# Side-chain substitutions in an antibody Fv modelled against a PaaI family thioesterase

The target was a PaaI family thioesterase from Actinomycetes: MTGTTSKVEQSLGPYVEHLGLQFEQVSPDRVIAGWSVRGDLLQPHGILHGGVHCAVVESVASVAADCWLGDRGMVVGVSNATDFFLPATAANGRLTSTALPVHRGATHQVWVVETVDAVGSLVARGQVRLQNLR

The starting binder was an antibody Fv: VH: EVQLVQSGAEVKKPGESLKISCKGSGYTVTFREAHWVRQAPGQRLEWMGSIYISSGIPAYNQKFKDRFVFSLDTSVSTAYLQISSLKAEDTAVYYCAREDENLREYWGQGTTVTVSS VL: DIQMTQSPSSVSASVGDRVTITCSASQGKYVSINWYQQKPGKAPKLLIYHDDKLASGVPSRFSGSGSGTDFTLTISSLQPEDFATYYCQYVFYEPLTFGGGTKLEIK

Folding the sequences together gives this model.
Amino acid sequence: MTGTTSKVEQSLGPYVEHLGLQFEQVSPDRVIAGWSVRGDLLQPHGILHGGVHCAVVESVASVAADCWLGDRGMVVGVSNATDFFLPATAANGRLTSTALPVHRGATHQVWVVETVDAVGSLVARGQVRLQNLR
Amino acid sequence: EVQLVQSGAEVKKPGESLKISCKGSGYTVTFREAHWVRQAPGQRLEWMGSIYISSGIPAYNQKFKDRFVFSLDTSVSTAYLQISSLKAEDTAVYYCAREDENLREYWGQGTTVTVSS
Amino acid sequence: DIQMTQSPSSVSASVGDRVTITCSASQGKYVSINWYQQKPGKAPKLLIYHDDKLASGVPSRFSGSGSGTDFTLTISSLQPEDFATYYCQYVFYEPLTFGGGTKLEIK
């Protein structure tokens, strides 16, 4: 349906737009985004900067938490713990980051985001705790 | 000219299965996603879900996450909807729709499915 | 899931009339809609996307407006080919819910 994913992408502001996230699914129970390693995302030794993984994990989890909470309030991230398992370069192809819920309560949420490469290898995994605000 | 052509009408009995195809032809643009939309006789349009072309990952409306399977064969530019354990309430017209990277939207002609006991 | 309520469910009008159709969302956060025209036995046709943007090849007599929860499709001067059923669709977060439709009939 025309413009759905581009509208979500635009609503997240210029930093998330710079990351190049393309949302493939946005639902209350799962969020999926694709993205790619680019030269301006690299750390000095030529692999993806670990901070980019953290930013992607934060962004995908925030979209998921906001989608689930809906009109009941707004969400803010309060903790992000992201592990990096494999170095990533453009050779890894399209990366896919998937958010799944761990806990969705009245006052806070916990989401896990896993990033895999084009062949399904786990590249990074983060857990985000978010506060629900009225 | 871009066209989405769906497989022909089906008449089925309860408990049977079917697979609807939706083939793109004349296409010179990259499609981002394929959607399936159902319309029972005299009823509103229902969004069934989508499948993202680059990843092949389906997303289902919760109402349709059981018995309905979306898939792709990108080598022949075709999306599929498989329905198992057909019920009388599955009687409807099933549409595929695709969005290209330039925000243009294309619809198949619809596939009429009749399930009668 | 977000609910989309269309009104009226049907309208009778004459060629040349100005017609308005409304669509209301059950929540006010992150709402964007498309409008579709469907003629009997045919696939839907996209008219308006992102609330107010005219789709390619659609006549300028069609326009969309609205924000928040309330959206309007307007046909400024009704033509014989405009008698059809019109649907709004929520298009921001999944599920992408359609409204109940508005049947536009000749008077």
């Amino acid at each position: 349906m025309t413009g759905t994913t581009s509208k979500v992408e635009q609503s997240l502001g210029p930093y998330v737009e710079h990351l190049g996230l393309q949302f493939e699914q946005v639902s209350p129970d799962r969020v999926i985004a694709g993205w790619s390693v680019r030269g301006d995302l690299l750390q000095p030794h030529g692999i993806l900067h670990g901070g980019v993984h953290c930013a992607v994990v934060e962004s995908v989890a925030s979209v998921a938490a906001d989608c689930w909470l809906g009109d009941r309030g707004m969400v803010v991230g309060v903790s992000n713990a992201t592990d990096f398992f494999l170095p990533a370069t453009a050779a890894n192809g399209r990366l896919t980051s998937t958010a799944l819920p761990v806990h969705r309560g009245a006052t806070h949420q916990v989401w896990v985001v896993e990033t895999v490469d084009a062949v399904g290898s786990l590249v990074a995994r983060g857990q985000v705790r978010l506060q629900n605000l009225r | 000219e871009v066209q989405l052509v769906q497989s022909g009408a089906e008449v089925k009995k309860p408990g049977e299965s079917l697979k609807i195809s939706c083939k793109g032809s004349g296409y010179t643009v990259t499609f981002r996603e394929a959607h399936w939309v159902r319309q029972a006789p005299g009823q509103r349009l229902e969004w069934m879900g989508s499948i993202y072309i680059s990843s092949g990952i389906p997303a289902y409306n919760q109402k349709f996450k059981d018995r309905f399977v979306f898939s792709l064969d990108t080598s022949v530019s075709t999306a599929y909807l498989q329905i198992s354990s057909l019920k009388a309430e599955d009687t409807a017209v099933y549409y595929c729709a695709r969005e290209d990277e330039n925000l243009r939207e294309y619809w198949g002609q619809g596939t009429t499915v009749t399930v009668s006991s | 899931d977000i609910q989309m309520t269309q009104s009226p469910s049907s309208v009778s009008a004459s060629v040349g009339d100005r017609v308005t159709i409304t669509c209301s969302a059950s929540q006010g956060k992150y709402v964007s809609i498309n409008w579709y025209q469907q003629k009997p036995g045919k696939a839907p046709k996209l008219l308006i996307y992102h609330d107010d943007k005219l789709a390619s090849g659609v006549p300028s007599r069609f326009s969309g407006s609205g924000s928040g929860t309330d959206f309007t499709l307007t046909i400024s001067s009704l033509q014989p080919e405009d008698f059809a059923t019109y649907y709004c669709q929520y298009v921001f977060y999944e599920p992408l819910t359609f409204g109940g439709g508005t049947k536009l009939e000749i008077k």

Binder residues carry the prefix H: (heavy) or L: (light) and are numbered sequentially along each chain; unprefixed residues belong to the target. All structures and binding effects, however plausible, were predicted rather than measured.

The site comprised the N-terminal loop (Met1–Thr4), the following helix (Thr5–Ser11), strand residues Gln22–Ser27, Arg30 and Ile32, a patch from Asp66 to Gly73, and Arg94. Both antibody chains enclosed the N-terminus, while CDR-H2 faced the strands and CDR-L1 met the Asp66 patch.

## 1. H:R32Y and H:E105S

Together, H:R32Y and H:E105S seemed to diminish predicted affinity sharply, and the starting design remained the current lead. H:Arg32 had formed a salt bridge with Glu9 and a hydrogen bond to Thr5, while H:Glu105 had lain against Met1 and hydrogen-bonded to Thr2. Both charges were removed, but the variant could not be placed reliably, and neither substitution could be blamed individually.

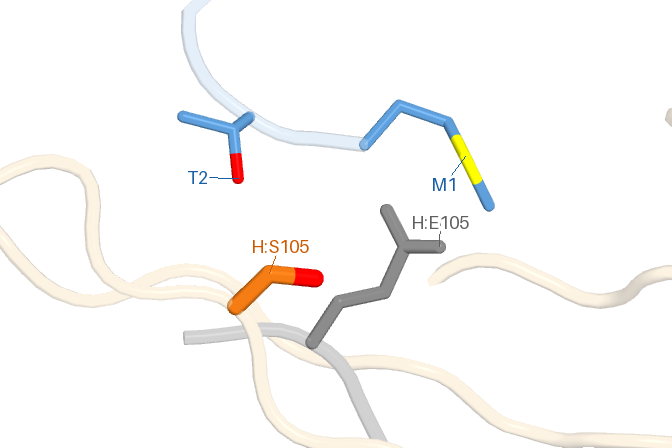
H:E105S beside Met1 and Thr2, with the old side chain gray, the new one orange and target residues blue. Each close-up shows one of several predicted models, with close polar atoms joined by dashes; the text counts only contacts that most of the models share.

## 2. L:Y93N

Given L:Y93N, the design was expected to fall short of the current lead and was discarded. The CDR-L3 tyrosine had rested against Val8, Val26 and Cys67. A polar amide may have suited this largely nonpolar patch poorly, although no dependable binding geometry emerged to confirm this.

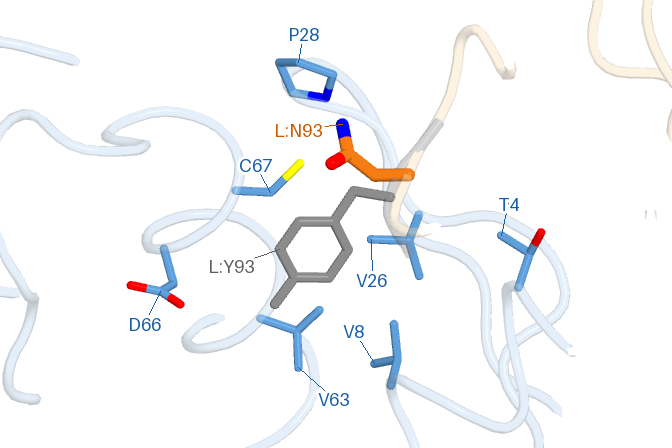
L:Y93N near Val8, Val26, Asp66 and Cys67.

## 3. H:H35F and L:S32W

Applied to the current lead, H:H35F and L:S32W strongly disfavored binding in the model and were dropped. H:His35 had contacted Met1 and hydrogen-bonded to its backbone, which a phenylalanine side chain cannot do. L:Ser32 had sat against Lys7, where tryptophan might be crowded. With the complex unresolved, either explanation remained possible.

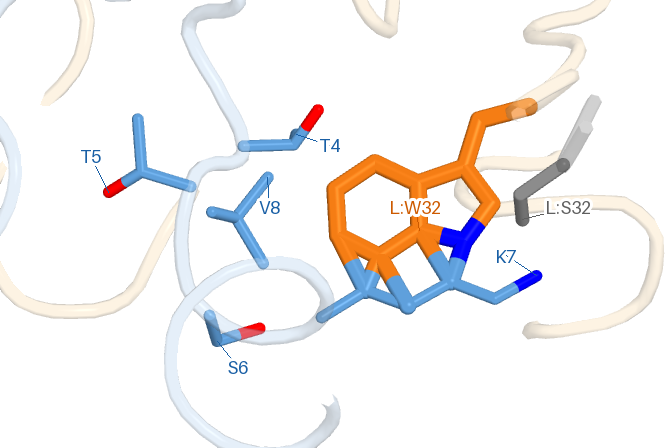
L:S32W beside the target segment Thr4–Val8.

## 4. H:S54E

Swapping in H:S54E gave a stronger predicted binder, which became the current lead. The CDR-H2 serine had only grazed Glu24 and Arg94, whereas the longer, negatively charged glutamate lay against Arg94 and formed a salt bridge, the likely source of the gain. Elsewhere, H:Glu33 acquired a hydrogen bond to Thr5, while H:Pro58 and L:Val91 lost backbone bonds to Arg30 and Thr4, respectively.

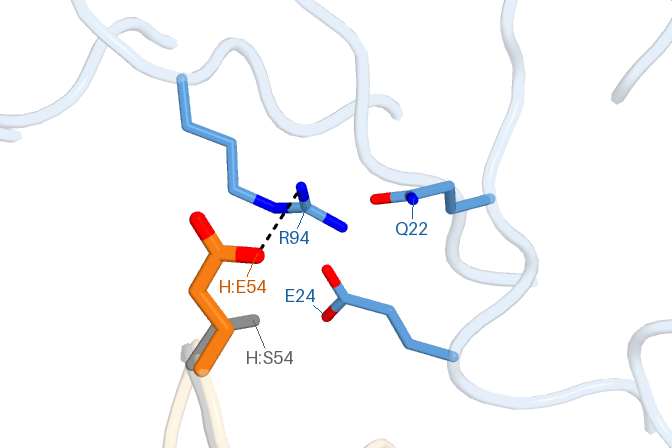
H:S54E with Gln22, Glu24 and Arg94.

## 5. L:V91T

L:V91T seemed to leave computed affinity intact and was not retained. Valine had made only marginal contact with the N-terminal region; the similarly shaped threonine packed against Thr4 and bonded to it through its own backbone. Other contacts shifted both ways, including the loss of the H:His35 hydrogen bond to Met1, which may have offset any benefit.

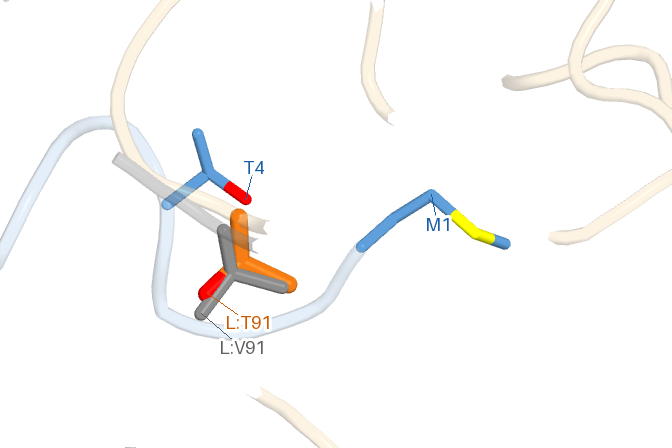
L:V91T near Met1 and Thr4.

## 6. H:R32K

With H:R32K, the design was expected to match the current lead, which stayed in place. Lysine preserved the positive charge and the hydrogen bond to Thr5 but lost the salt bridge with Glu9. That bridge thus appeared dispensable, although a new bond from L:Glu94 to Gln25 may have compensated.

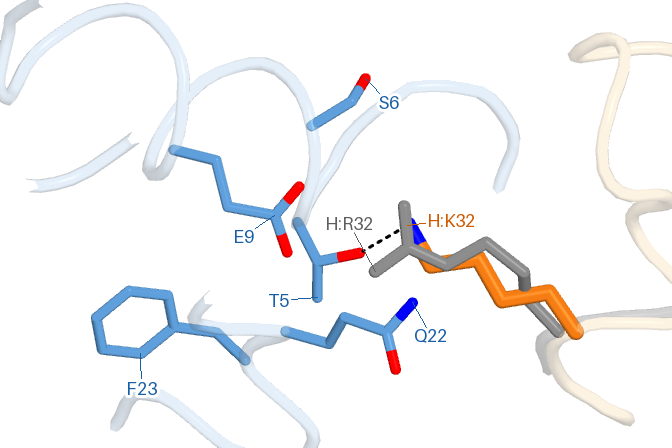
H:R32K with Thr5, Ser6, Glu9 and Phe23.

## 7. L:N34V

L:N34V was modelled as binding-neutral and was not adopted. The asparagine amide had hydrogen-bonded to the Thr2 backbone, whereas nonpolar valine merely brushed Met1 and Thr2. Neighboring contacts rearranged, with H:Glu105 replacing H:His35 as a partner of the Met1 backbone, suggesting that this network could absorb a local loss.

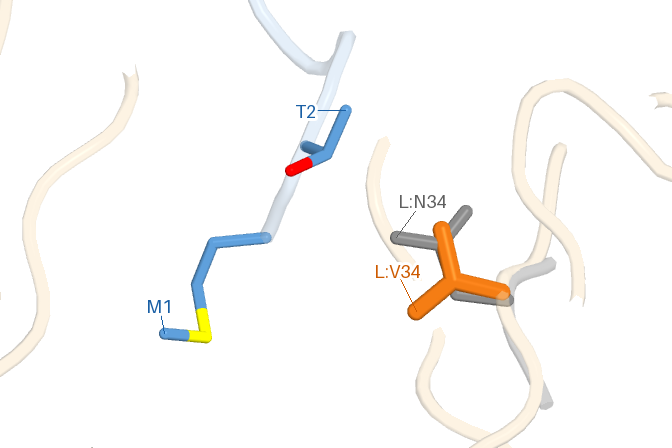
L:N34V near Met1 and Thr2.

## 8. H:A59E

Introducing H:A59E left a much weaker predicted binder, and alanine was kept. Its methyl group had fitted against Gln25. Glutamate may have been too large there, or repelled by nearby Glu24, but the variant yielded no trustworthy model of the complex.

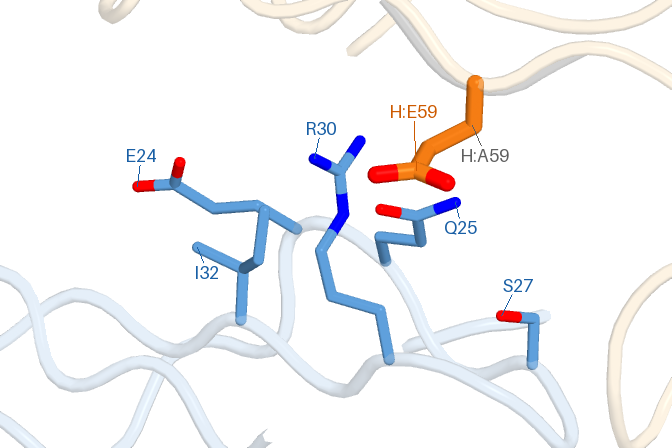
H:A59E overlaid on the earlier design's pose, near Glu24, Gln25 and Arg30.

## 9. L:V31S

L:V31S appeared to enhance predicted affinity and was carried forward. Neither valine nor serine made steady contact with the target, so direct contacts did not explain the result. Nearby L:Lys29, however, regained a salt bridge with Asp66 and added a hydrogen bond to the Gly70 backbone. The smaller, polar residue may have let CDR-L1 settle more favorably.

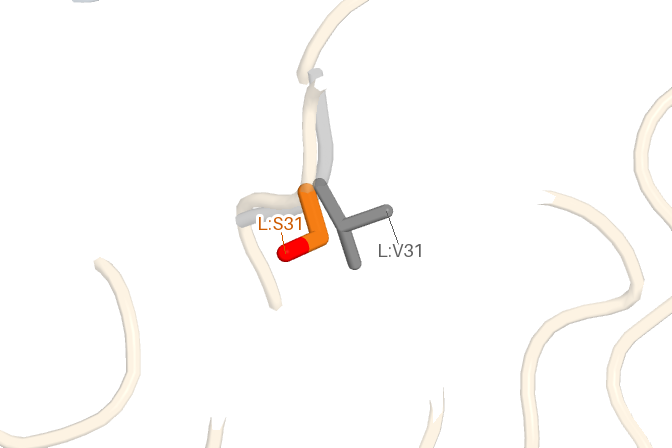
L:V31S, with no target residue close enough to be drawn.

## 10. L:S32G and L:V91Y

Given L:S32G and L:V91Y, the design was expected to equal the current lead, and neither was kept. Glycine gave up the serine's contact with Lys7. Tyrosine replaced the backbone bond between L:Val91 and Thr4 with packing against Gly3, Thr4 and Lys7. The ring may have made up for the missing serine, though the two effects could not be separated.

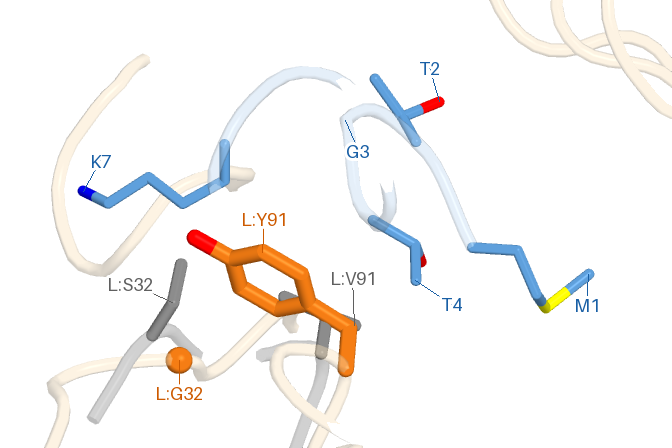
L:V91Y and L:S32G beside Gly3, Thr4 and Lys7.

## 11. H:P58D and H:E105W

In combination, H:P58D and H:E105W heavily disfavored predicted binding and were rejected. H:Pro58 had only skimmed Arg30, whereas H:Glu105 had packed against Met1 and Thr2 and hydrogen-bonded to the latter. The binding mode became uncertain. As in design 1, an acid had been lost at H:105, but a changed CDR-H2 backbone could also have been responsible.

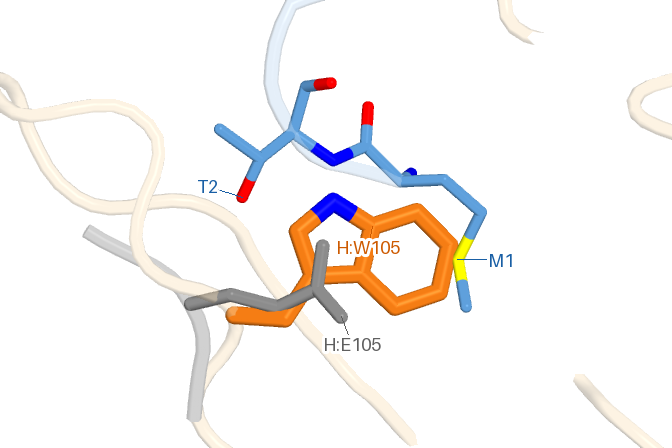
H:E105W overlaid on the earlier design's pose, beside Met1 and Thr2.

## 12. H:Y52Q

Swapping in H:Y52Q produced a weaker computed binder, so tyrosine stayed. Both residues lay against Glu24, and the contacts therefore offered no clear explanation. A broad, rigid ring may have covered this surface better than a flexible amide.

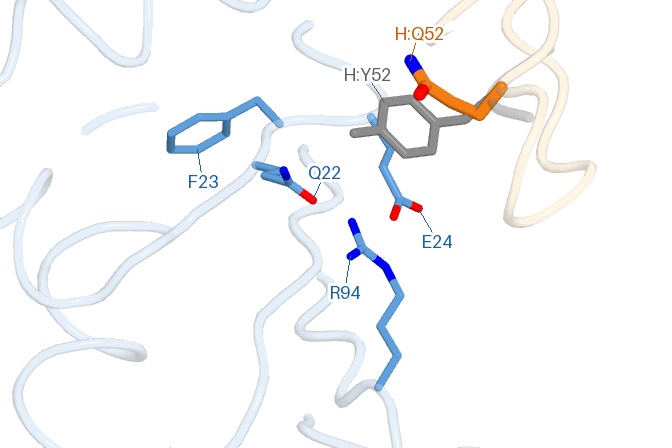
H:Y52Q with Gln22, Phe23, Glu24 and Arg94.

## 13. H:E33H

H:E33H seemed to raise affinity in the model, and this design became the current lead. Glutamate had hydrogen-bonded to Thr5; histidine packed against Thr5 and bonded to the Glu24 backbone, plausibly linking helix and strand while removing a negative charge near Glu24. L:Asp51 also gained a salt bridge with Lys7 and L:Tyr36 a bond to Met1, while H:Glu99 lost its bond to Gly3.

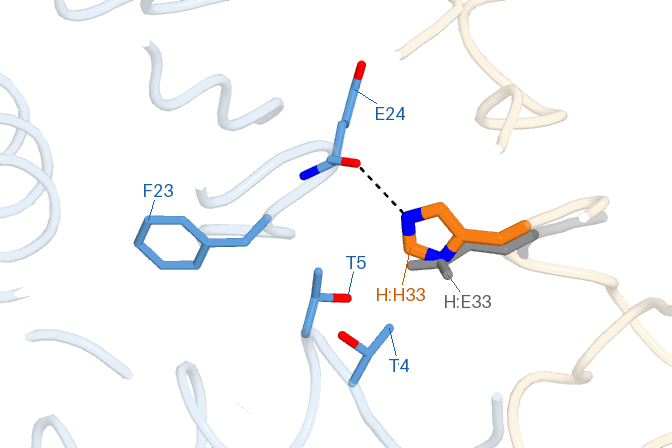
H:E33H among Thr4, Thr5, Phe23 and Glu24.

## 14. H:L103E and H:E105D

With H:L103E and H:E105D, the design was expected to surpass the current lead, and both were retained. Like leucine, H:Glu103 packed against Thr2, but it added a backbone bond to that residue and a hydrogen bond to Ser6. The shorter H:Asp105 preserved the bonds to Met1 and Thr2 while its packing shifted from Thr2 to Met1. Acidic groups plausibly suited this stretch of hydroxyl and backbone donors, although neither substitution was tested alone and surrounding contacts also rearranged.

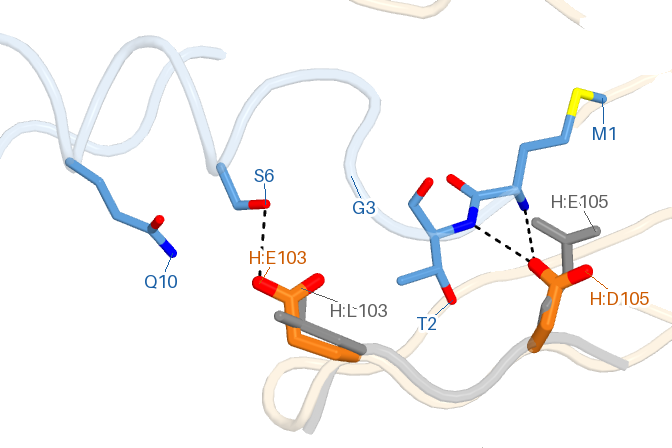
H:E105D and H:L103E near Met1, Thr2 and Ser6.

## 15. L:Y93G

Applied to the current lead, L:Y93G was predicted to be binding-neutral and was not kept. Tyrosine had packed against Val26 and Cys67 and hydrogen-bonded to Asp66, whereas glycine made only glancing contact with Thr4 and Val26. The contacts did not explain this tolerance. The penalty in design 2 may have reflected asparagine itself, or the earlier background, rather than a need for the ring.

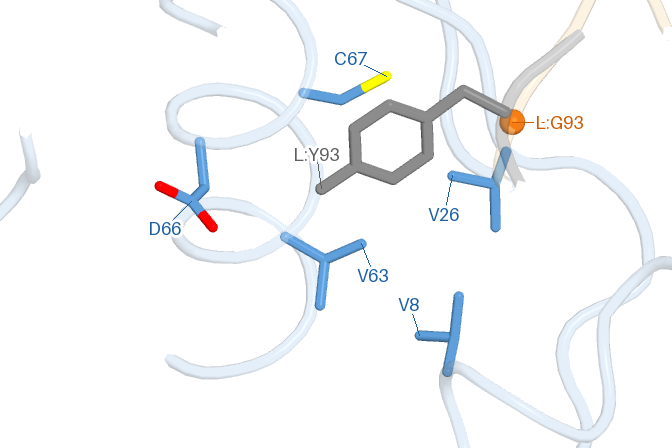
L:Y93G near Val8, Val26, Asp66 and Cys67.

## What the predictions favored

Design 14 was the best overall, combining H:E33H, H:S54E, H:L103E, H:E105D and L:V31S. It was predicted to bind far better than the starting Fv, with a confidently modelled interface.

Its sequence was: VH: EVQLVQSGAEVKKPGESLKISCKGSGYTVTFRHAHWVRQAPGQRLEWMGSIYIESGIPAYNQKFKDRFVFSLDTSVSTAYLQISSLKAEDTAVYYCAREDENERDYWGQGTTVTVSS VL: DIQMTQSPSSVSASVGDRVTITCSASQGKYSSINWYQQKPGKAPKLLIYHDDKLASGVPSRFSGSGSGTDFTLTISSLQPEDFATYYCQYVFYEPLTFGGGTKLEIK

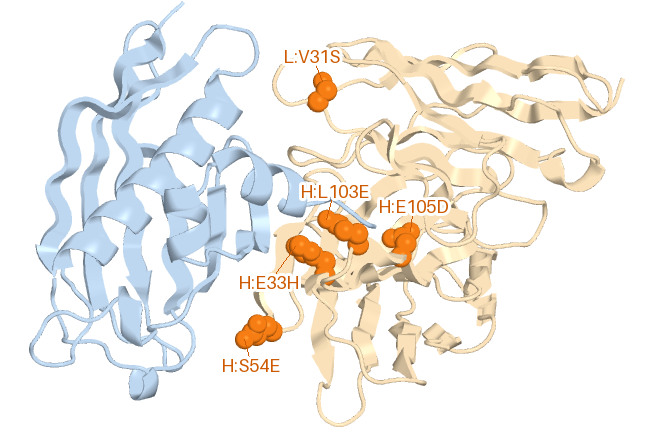
The final complex, with the target pale blue, the binder pale orange and side chains differing from the start as orange spheres.

The predictions favored enclosing the target's N-terminus, with H:His35, H:Trp47, L:Leu46 and L:Tyr49 packing around Met1 and Thr2, and acids at H:99, H:103 and H:105 supplying hydrogen bonds. Toward the strands, they favored histidine at H:33, tyrosine at H:52, small alanine at H:59 and glutamate at H:54 opposite Arg94. In CDR-L1, serine at L:31 was preferred, with L:Lys29 and L:Tyr30 engaging Asp66. H:32 accepted either arginine or lysine, and L:34 and L:91 tolerated the changes tried.

The models argued against glutamate at H:59, glutamine at H:52 and asparagine at L:93. Removing the acid at H:105 or placing bulky aromatics at H:35 and L:32 also appeared risky, although that evidence came only from paired substitutions.